The target is a PDZ domain-containing protein from Ovalentaria, a group of fishes, and its sequence may represent just one domain. PDZ domains typically hold a partner's C-terminal tail in a groove between a strand and a helix.

Target sequence: MERRGRAGLQPAGAGEGGGWVLVEARLQGGAPWGFTVQGGLEHGQPLIISKVEEGGKADSVERPLLAGDEIIIINGVELSGYRQEAIALIKGSFKTLQLTVRRFLSTYFSCHLVKSGENSSFL

Starting binder sequence: QRLRGMSLVAQRLVNLSPAMERFPRDVIRLEREFAREARRRGLPLSPARIDRMAREEHARRNPGPSVPL

Backbone model:
Amino acid sequence: MERRGRAGLQPAGAGEGGGWVLVEARLQGGAPWGFTVQGGLEHGQPLIISKVEEGGKADSVERPLLAGDEIIIINGVELSGYRQEAIALIKGSFKTLQLTVRRFLSTYFSCHLVKSGENSSFL
Amino acid sequence: QRLRGMSLVAQRLVNLSPAMERFPRDVIRLEREFAREARRRGLPLSPARIDRMAREEHARRNPGPSVPL
Repeated sequence: MERRGRAGLQPAGAGEGGGWVLVEARLQGGAPWGFTVQGGLEHGQPLIISKVEEGGKADSVERPLLAGDEIIIINGVELSGYRQEAIALIKGSFKTLQLTVRRFLSTYFSCHLVKSGENSSFL
Repeated sequence: QRLRGMSLVAQRLVNLSPAMERFPRDVIRLEREFAREARRRGLPLSPARIDRMAREEHARRNPGPSVPL
């Protein structure tokens, strides 16, 4: 009796593990935006957010960015995947920065995250 | 047939790199481990916090060239 099947065939969690959503984040106030971009097509890697500063602008909006988010669109500009392009667009933003990211659902907790709109801390 | 007419976004969303193909599985594994550990230690961590911890841990284990913004 094995666990629920492989990721592509799982009945619940990892079955939707190939699932993802697009999340739009709108940041205001100018740089620093409070996130780190990693990878990019220059390195044969996906262009992702690797860190979101706690309490920074990217963390403090209605729909916060998360580590692992893949950056798809910046200020309405569809990206090729090169990090230099993304950096130029982000640094070219003045008072506002709009991002569309692909967020892979962690099926273990995905329903709770989508419903809340932002992460809660428990202290 | 629009293979050549697909937008850059559509092309990226259809084609996953090997790293992104593994990402959900690797994060889910970390979430389960963190949830299991939190339960054993009696730590009252929310699902959202565990998910954030797992995503951050995954990034830490998979470093790459990066730029803070």

The site runs from that groove, lined by the target's W33 to V37, I87 and I90, across a sheet carrying I48, I72 and F104, to a helix bearing T107 to F109. The binder, a 69-residue minibinder, lays its tail in the groove and its three helices over the rest. Nothing here is measured: every structure and outcome comes from computational prediction.

## Variant 1: loops and tail

Problem: How does the starting binder respond to S17A, P65H and V67L together?

Solution: The modelled interaction gets much weaker. Originally, binder S17 grazes target P46, P65 rests on target H43 and forms backbone hydrogen bonds with G39 and R83, and V67 pairs with the backbone of target V37 while touching I87. The variant has no reliable placement. Losing proline's rigidity or valine's preference for strands may unsettle the tail, but the swaps cannot be judged separately.

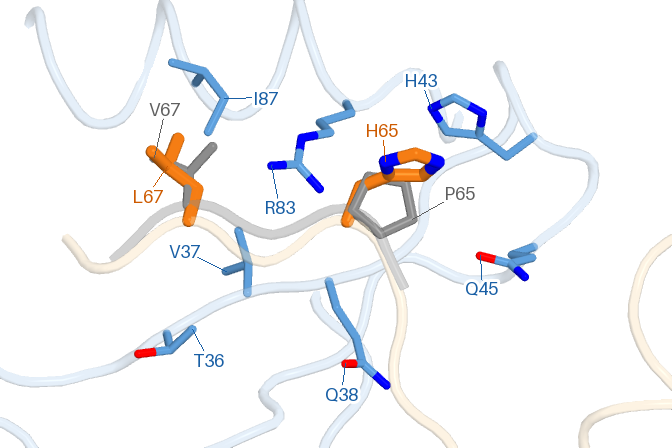
P65H and V67L near target V37, H43, R83 and I87, with old side chains in gray, new ones in orange and target residues in blue. Each close-up shows one of several predicted models, with close polar atoms joined by dashes; the discussion ignores those that don't recur across predictions.

## Variant 2: both ends of the chain

Problem: What comes of combining V9L, P63L and S66A?

Solution: This variant is expected to be a far weaker binder. In the starting design, V9 in the first helix sits against target I72, I73 and E78, while P63 and S66 lie by target Q38, the proline only just touching. With the swaps, the binder cannot be positioned with confidence. A crowded helix contact or a looser approach to the groove could be responsible.

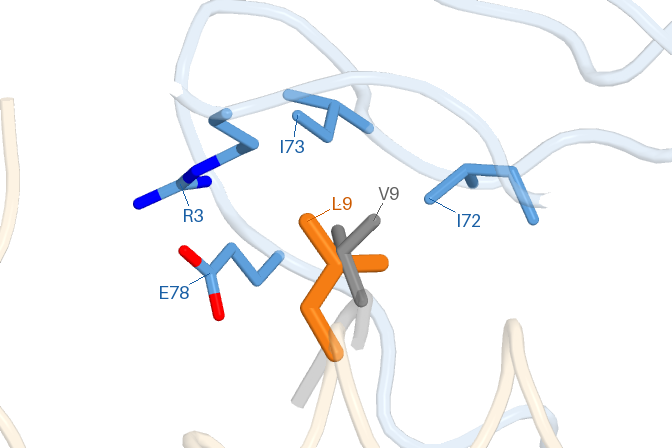
V9L beside target I72, I73 and E78.

## Variant 3: position 23

Problem: Can glutamine stand in for phenylalanine, in F23Q?

Solution: The swap is expected to hurt badly. Binder F23, in the second helix, covers target G68 and F104, and with glutamine no dependable docking emerges. Glycine leaves a flat surface that a ring can lie on, so a flexible polar side chain is probably a poor substitute.

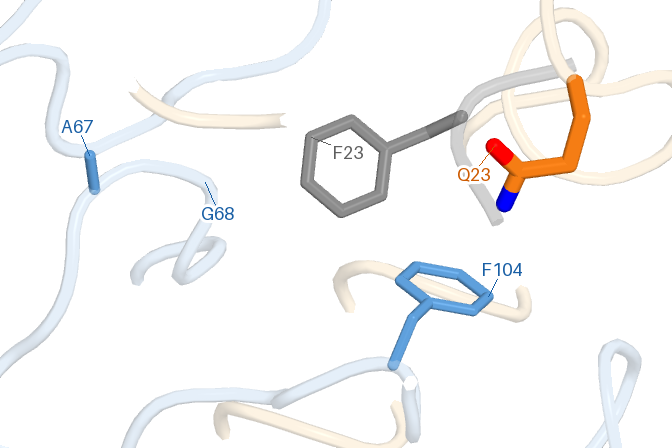
F23Q near target A67, G68 and F104, with the variant laid onto the earlier design's pose.

## Variant 4: position 16

Problem: What does L16Q do in the loop after the first helix?

Solution: The modelled interaction gets weaker. Binder L16 leans on target F104, whereas Q16 finds no lasting partner. The binder shifts, picking up target L41, P46 and I48 while its L8 and V9 lose their hold on target S80, I72 and E78. Leucine's nonpolar contact seems to help set the binder's position.

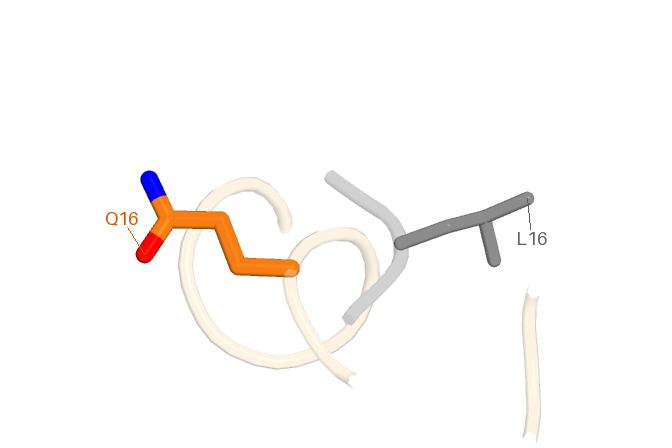
L16Q, with the old binder laid onto the new pose and no target residue close enough to be drawn.

## Variant 5: two aspartates and a tryptophan

Problem: How do A19D, R32W and P63D fare together?

Solution: A weaker binder is expected. In the second helix, position 19 loses its faint contact with target P46, and position 32 trades target Y108 for L113. Binder D63 brushes target Q38 as the proline did. Binder E31 also leaves target Y108, so reduced packing on that ring may contribute, though no swap is tested alone.

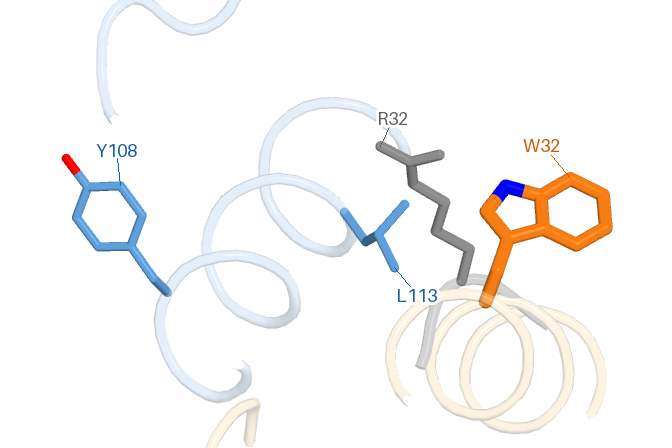
R32W with target Y108 and L113.

## Variant 6: position 28

Problem: What happens when I28E puts a charge in the second helix?

Solution: The modelled interaction gets stronger, and this becomes the best design so far. Binder I28 lies against target S106 and T107, while E28 only skims T107 and Y108, and binder L69 loses contact with target K91. These contacts do not explain the gain. Glutamate may simply suit the neighborhood of hydroxyl groups better.

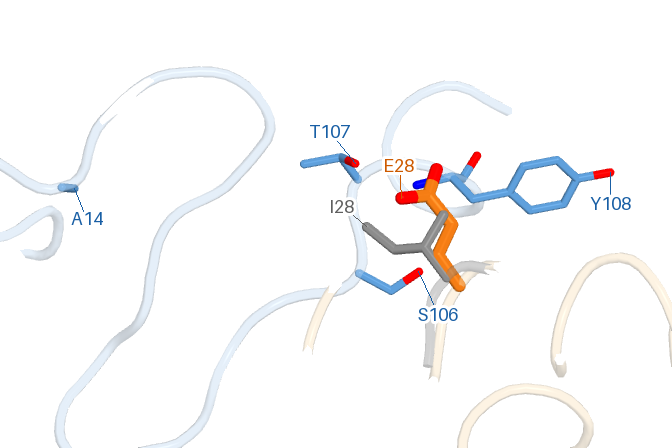
I28E near target S106, T107 and Y108.

## Variant 7: first helix and loops

Problem: With E28 in place, what is the effect of L8R, L16A and P65Q?

Solution: Together they are expected to hurt a great deal. Binder L8 gives up target L79 and S80, and its replacement hardly reaches E78. A16 loses target F104. Q65 adds a side-chain hydrogen bond to target R83 but loses G39 and H43. Binder R55 also comes close to the like-charged target R103. New polar contacts, including a salt bridge from binder R49 to target E54, apparently cannot offset these costs.

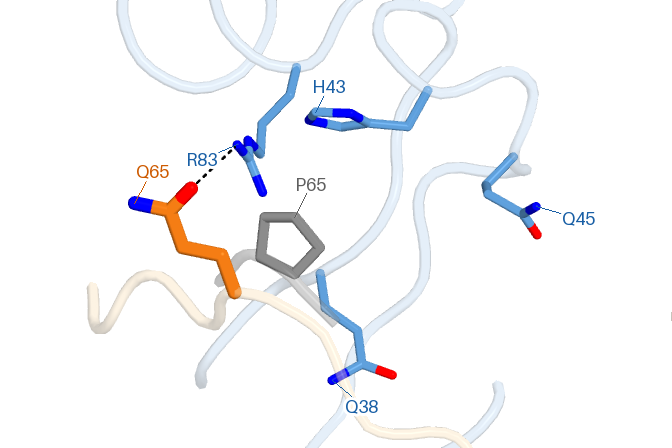
P65Q among target Q38, H43, Q45 and R83.

## Variant 8: helices and tail

Problem: Where do L13I, R55I and V67Y leave the design?

Solution: It is expected to be a much weaker binder. Beforehand, L13 nestles among target W20, L22, I72 and R102, and R55 in the third helix lies along target L66 and A67, hydrogen bonding to the backbone of F104. Afterward, no trustworthy pose is found. Isoleucine cannot make arginine's side-chain bond, and tyrosine may be too bulky beside target I87, but the cause remains unresolved.

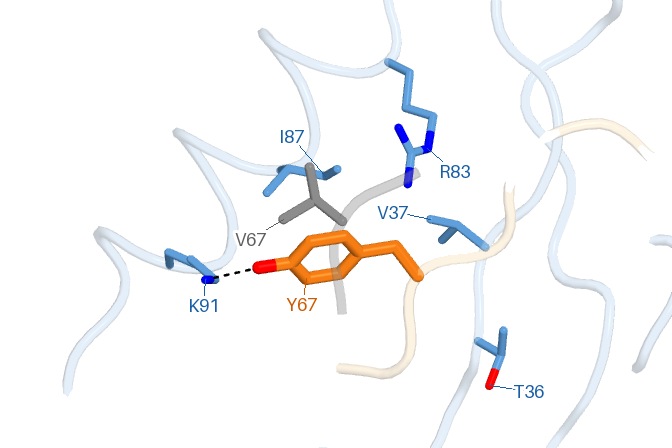
V67Y near target V37, R83, I87 and K91.

## Variant 9: second helix and tail

Problem: What follows from F23H, P24Y and V67M?

Solution: The modelled interaction weakens sharply. Binder Y24 still touches target F104, and M67 keeps valine's contacts with target V37 and I87. H23, however, leaves target G68 and F104 for I48, and binder M20 also loses F104. Given F23Q, the missing phenylalanine is a reasonable suspect, though not a proven one.

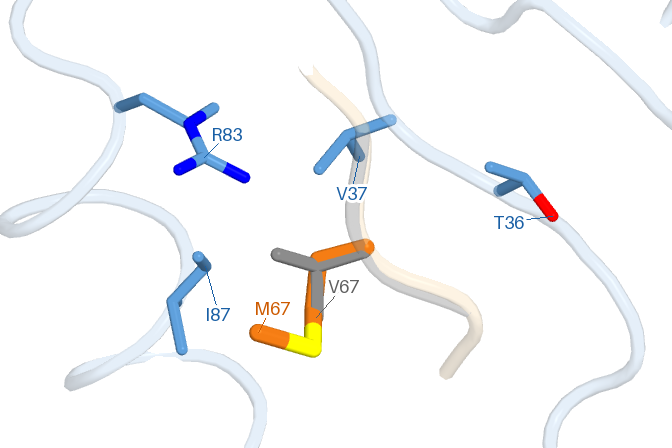
V67M with target T36, V37, R83 and I87.

## Variant 10: second and third helices

Problem: How does the design take P24A, E31D and A59F?

Solution: The result is expected to be a stronger binder and is carried forward as the best design so far. Where binder A59 touches only target S50, F59 also covers I48, A67 and G68. A24 keeps target F104 and adds W20, while D31 retains the hydrogen bond to target S106 and trades F109 for Y108. The new ring plausibly covers exposed nonpolar surface, and alanine generally suits helices better than proline, but the credit belongs to the set.

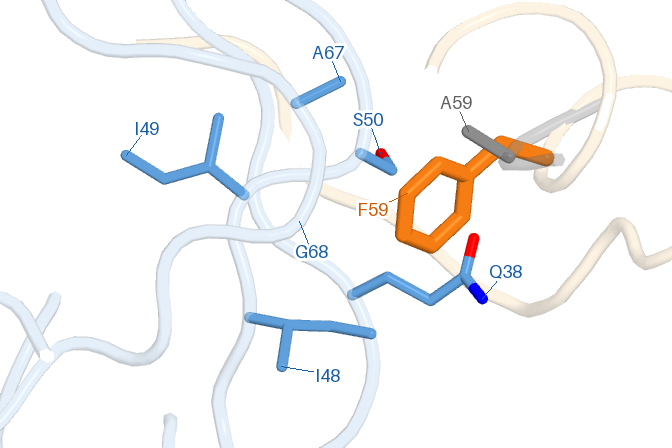
A59F beside target I48, S50, A67 and G68.

## Variant 11: position 48

Problem: Does a larger side chain in the third helix, A48I, matter?

Solution: The modelled interaction is essentially unchanged, so alanine stays. Binder A48 scarcely meets target F109, whereas I48 reaches target E118 and F122. These lie near the target's chain end, which may be too mobile to reward extra packing.

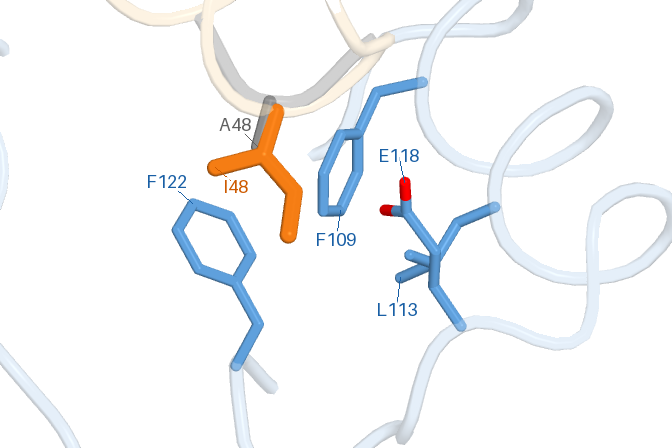
A48I near target F109, E118 and F122.

## Variant 12: a ring at position 12

Problem: What does R12W do in the first helix?

Solution: It is expected neither to help nor to hurt, and is not kept. Binder R12 hydrogen bonds to the backbone of target L79. Tryptophan exchanges that for packing on target L22 and I72, keeping the bond from its own backbone to target R102. Binder V9 and L13 lose contacts on the same patch, so gains and losses may cancel.

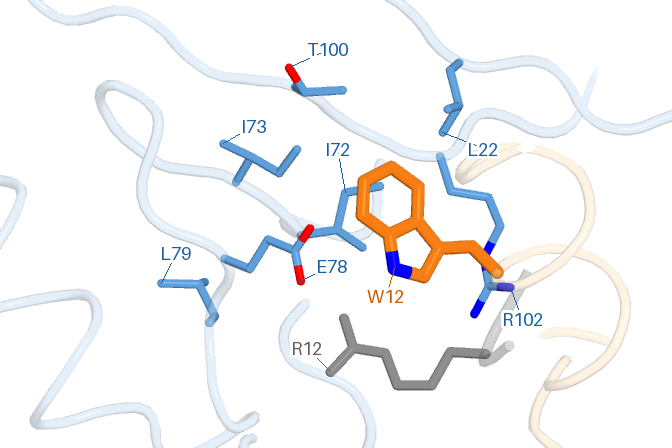
R12W among target L22, I72, L79 and R102.

## Variant 13: leucine at position 12

Problem: And what about the smaller leucine, in R12L?

Solution: Again the modelled interaction holds about level, and arginine remains. Binder L12 loses the bond to target L79, touches I72 and keeps the backbone bond to R102, while binder V9 lets go of target I72 and E78. Arginine's side-chain bond therefore appears replaceable.

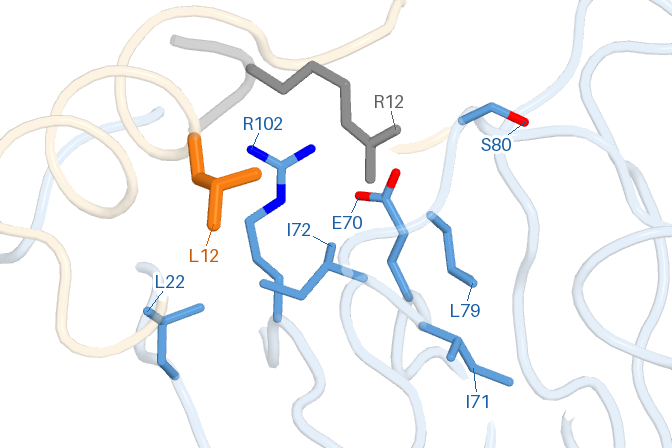
R12L near target I72, L79 and R102.

## Variant 14: aromatic swaps

Problem: How do R12Y, P47W and F59H perform as a group?

Solution: A far weaker binder is expected. Y12 makes the same contacts as L12. W47, in the third helix, keeps target Y108 and H112 and adds S121 and L123. H59 retains target I48, S50 and A67 but loses G68, and binder L13 slips off target L22 and R102. Since position 12 accepts other large side chains, the polar H59 or the loss of P47 seems the likelier cause.

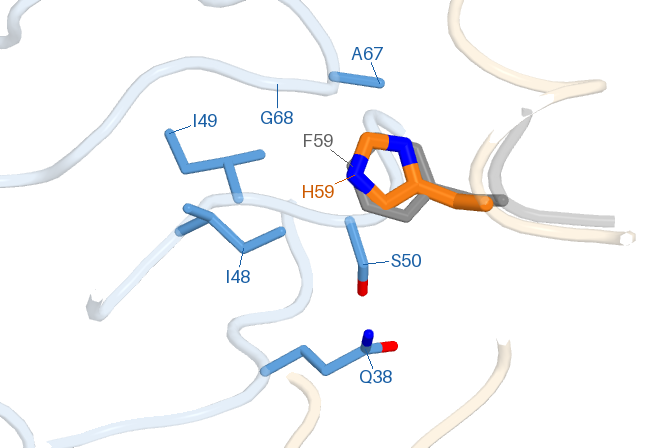
F59H beside target I48, S50, A67 and G68.

## Variant 15: polar swaps

Problem: What is the outcome of A24K, D51N and P65S?

Solution: The combination is expected to hurt. Binder K24 keeps target F104 but loses W20, and N51 leaves target F109, barely reaching S106. S65 adds a side-chain hydrogen bond to target R83, as Q65 does. Lysine may sit poorly beside the aromatic rings, though its share cannot be separated out.

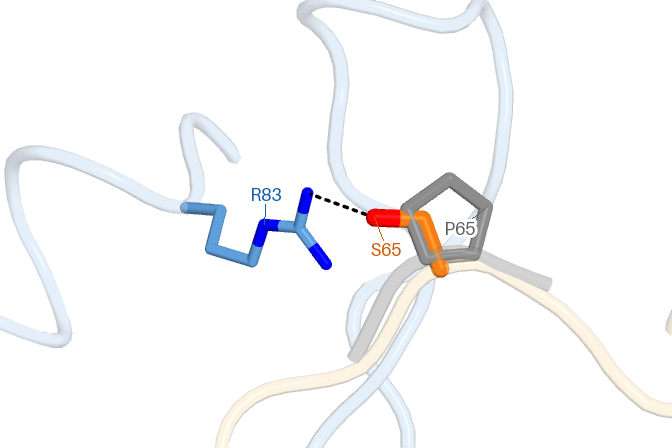
P65S with target R83.

## Variant 16: position 68

Problem: What does P68T do within the tail strand?

Solution: The modelled interaction is about as strong as before, so proline stays. Binder P68 lightly touches target F35 and T36. Threonine hydrogen bonds to T36, but binder L69 loses contact with target V37. The new bond may merely replace one with water.

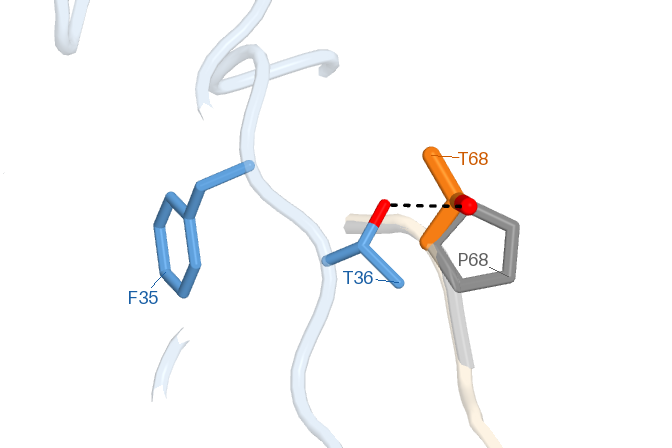
P68T next to target F35 and T36.

## What the target wants

The best design overall is variant 10, which carries P24A, I28E, E31D and A59F and is expected to be a much stronger binder than the start.

Final binder sequence: QRLRGMSLVAQRLVNLSPAMERFARDVERLDREFAREARRRGLPLSPARIDRMAREEHFRRNPGPSVPL

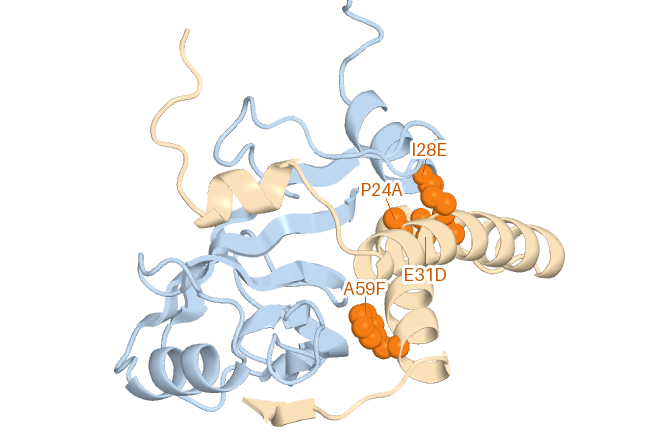
The whole final complex, with the target in pale blue, the binder in pale orange and side chains that differ from the start as orange spheres.

The predictions favor a tail that pairs with the backbone of target W33 to V37, with binder V67 against target I87 and L69 against F35, V37 and I90. Every variant that changes P65 or V67 fares worse, though always alongside other swaps.

On the sheet, they favor nonpolar side chains. The clearest cases are binder F23, over target G68 and F104, and L16, which finally rests on target A12 and W20. Binder F59 over target I48 and A67, and a small A24 by target W20 and F104, have support only as part of a set, while L13 and R55 keep their contacts with target L22 and A67, respectively.

Near target S106 and T107, the predictions favor polar partners: in the final model, binder E28 hydrogen bonds to T107 and D31 to S106. Binder positions 12, 48 and 68 tolerate the single swaps tried without gain. The predictions argue against polar replacements at binder positions 16 and 23, and against counting on an extra hydrogen bond or peripheral contact to make up for lost packing.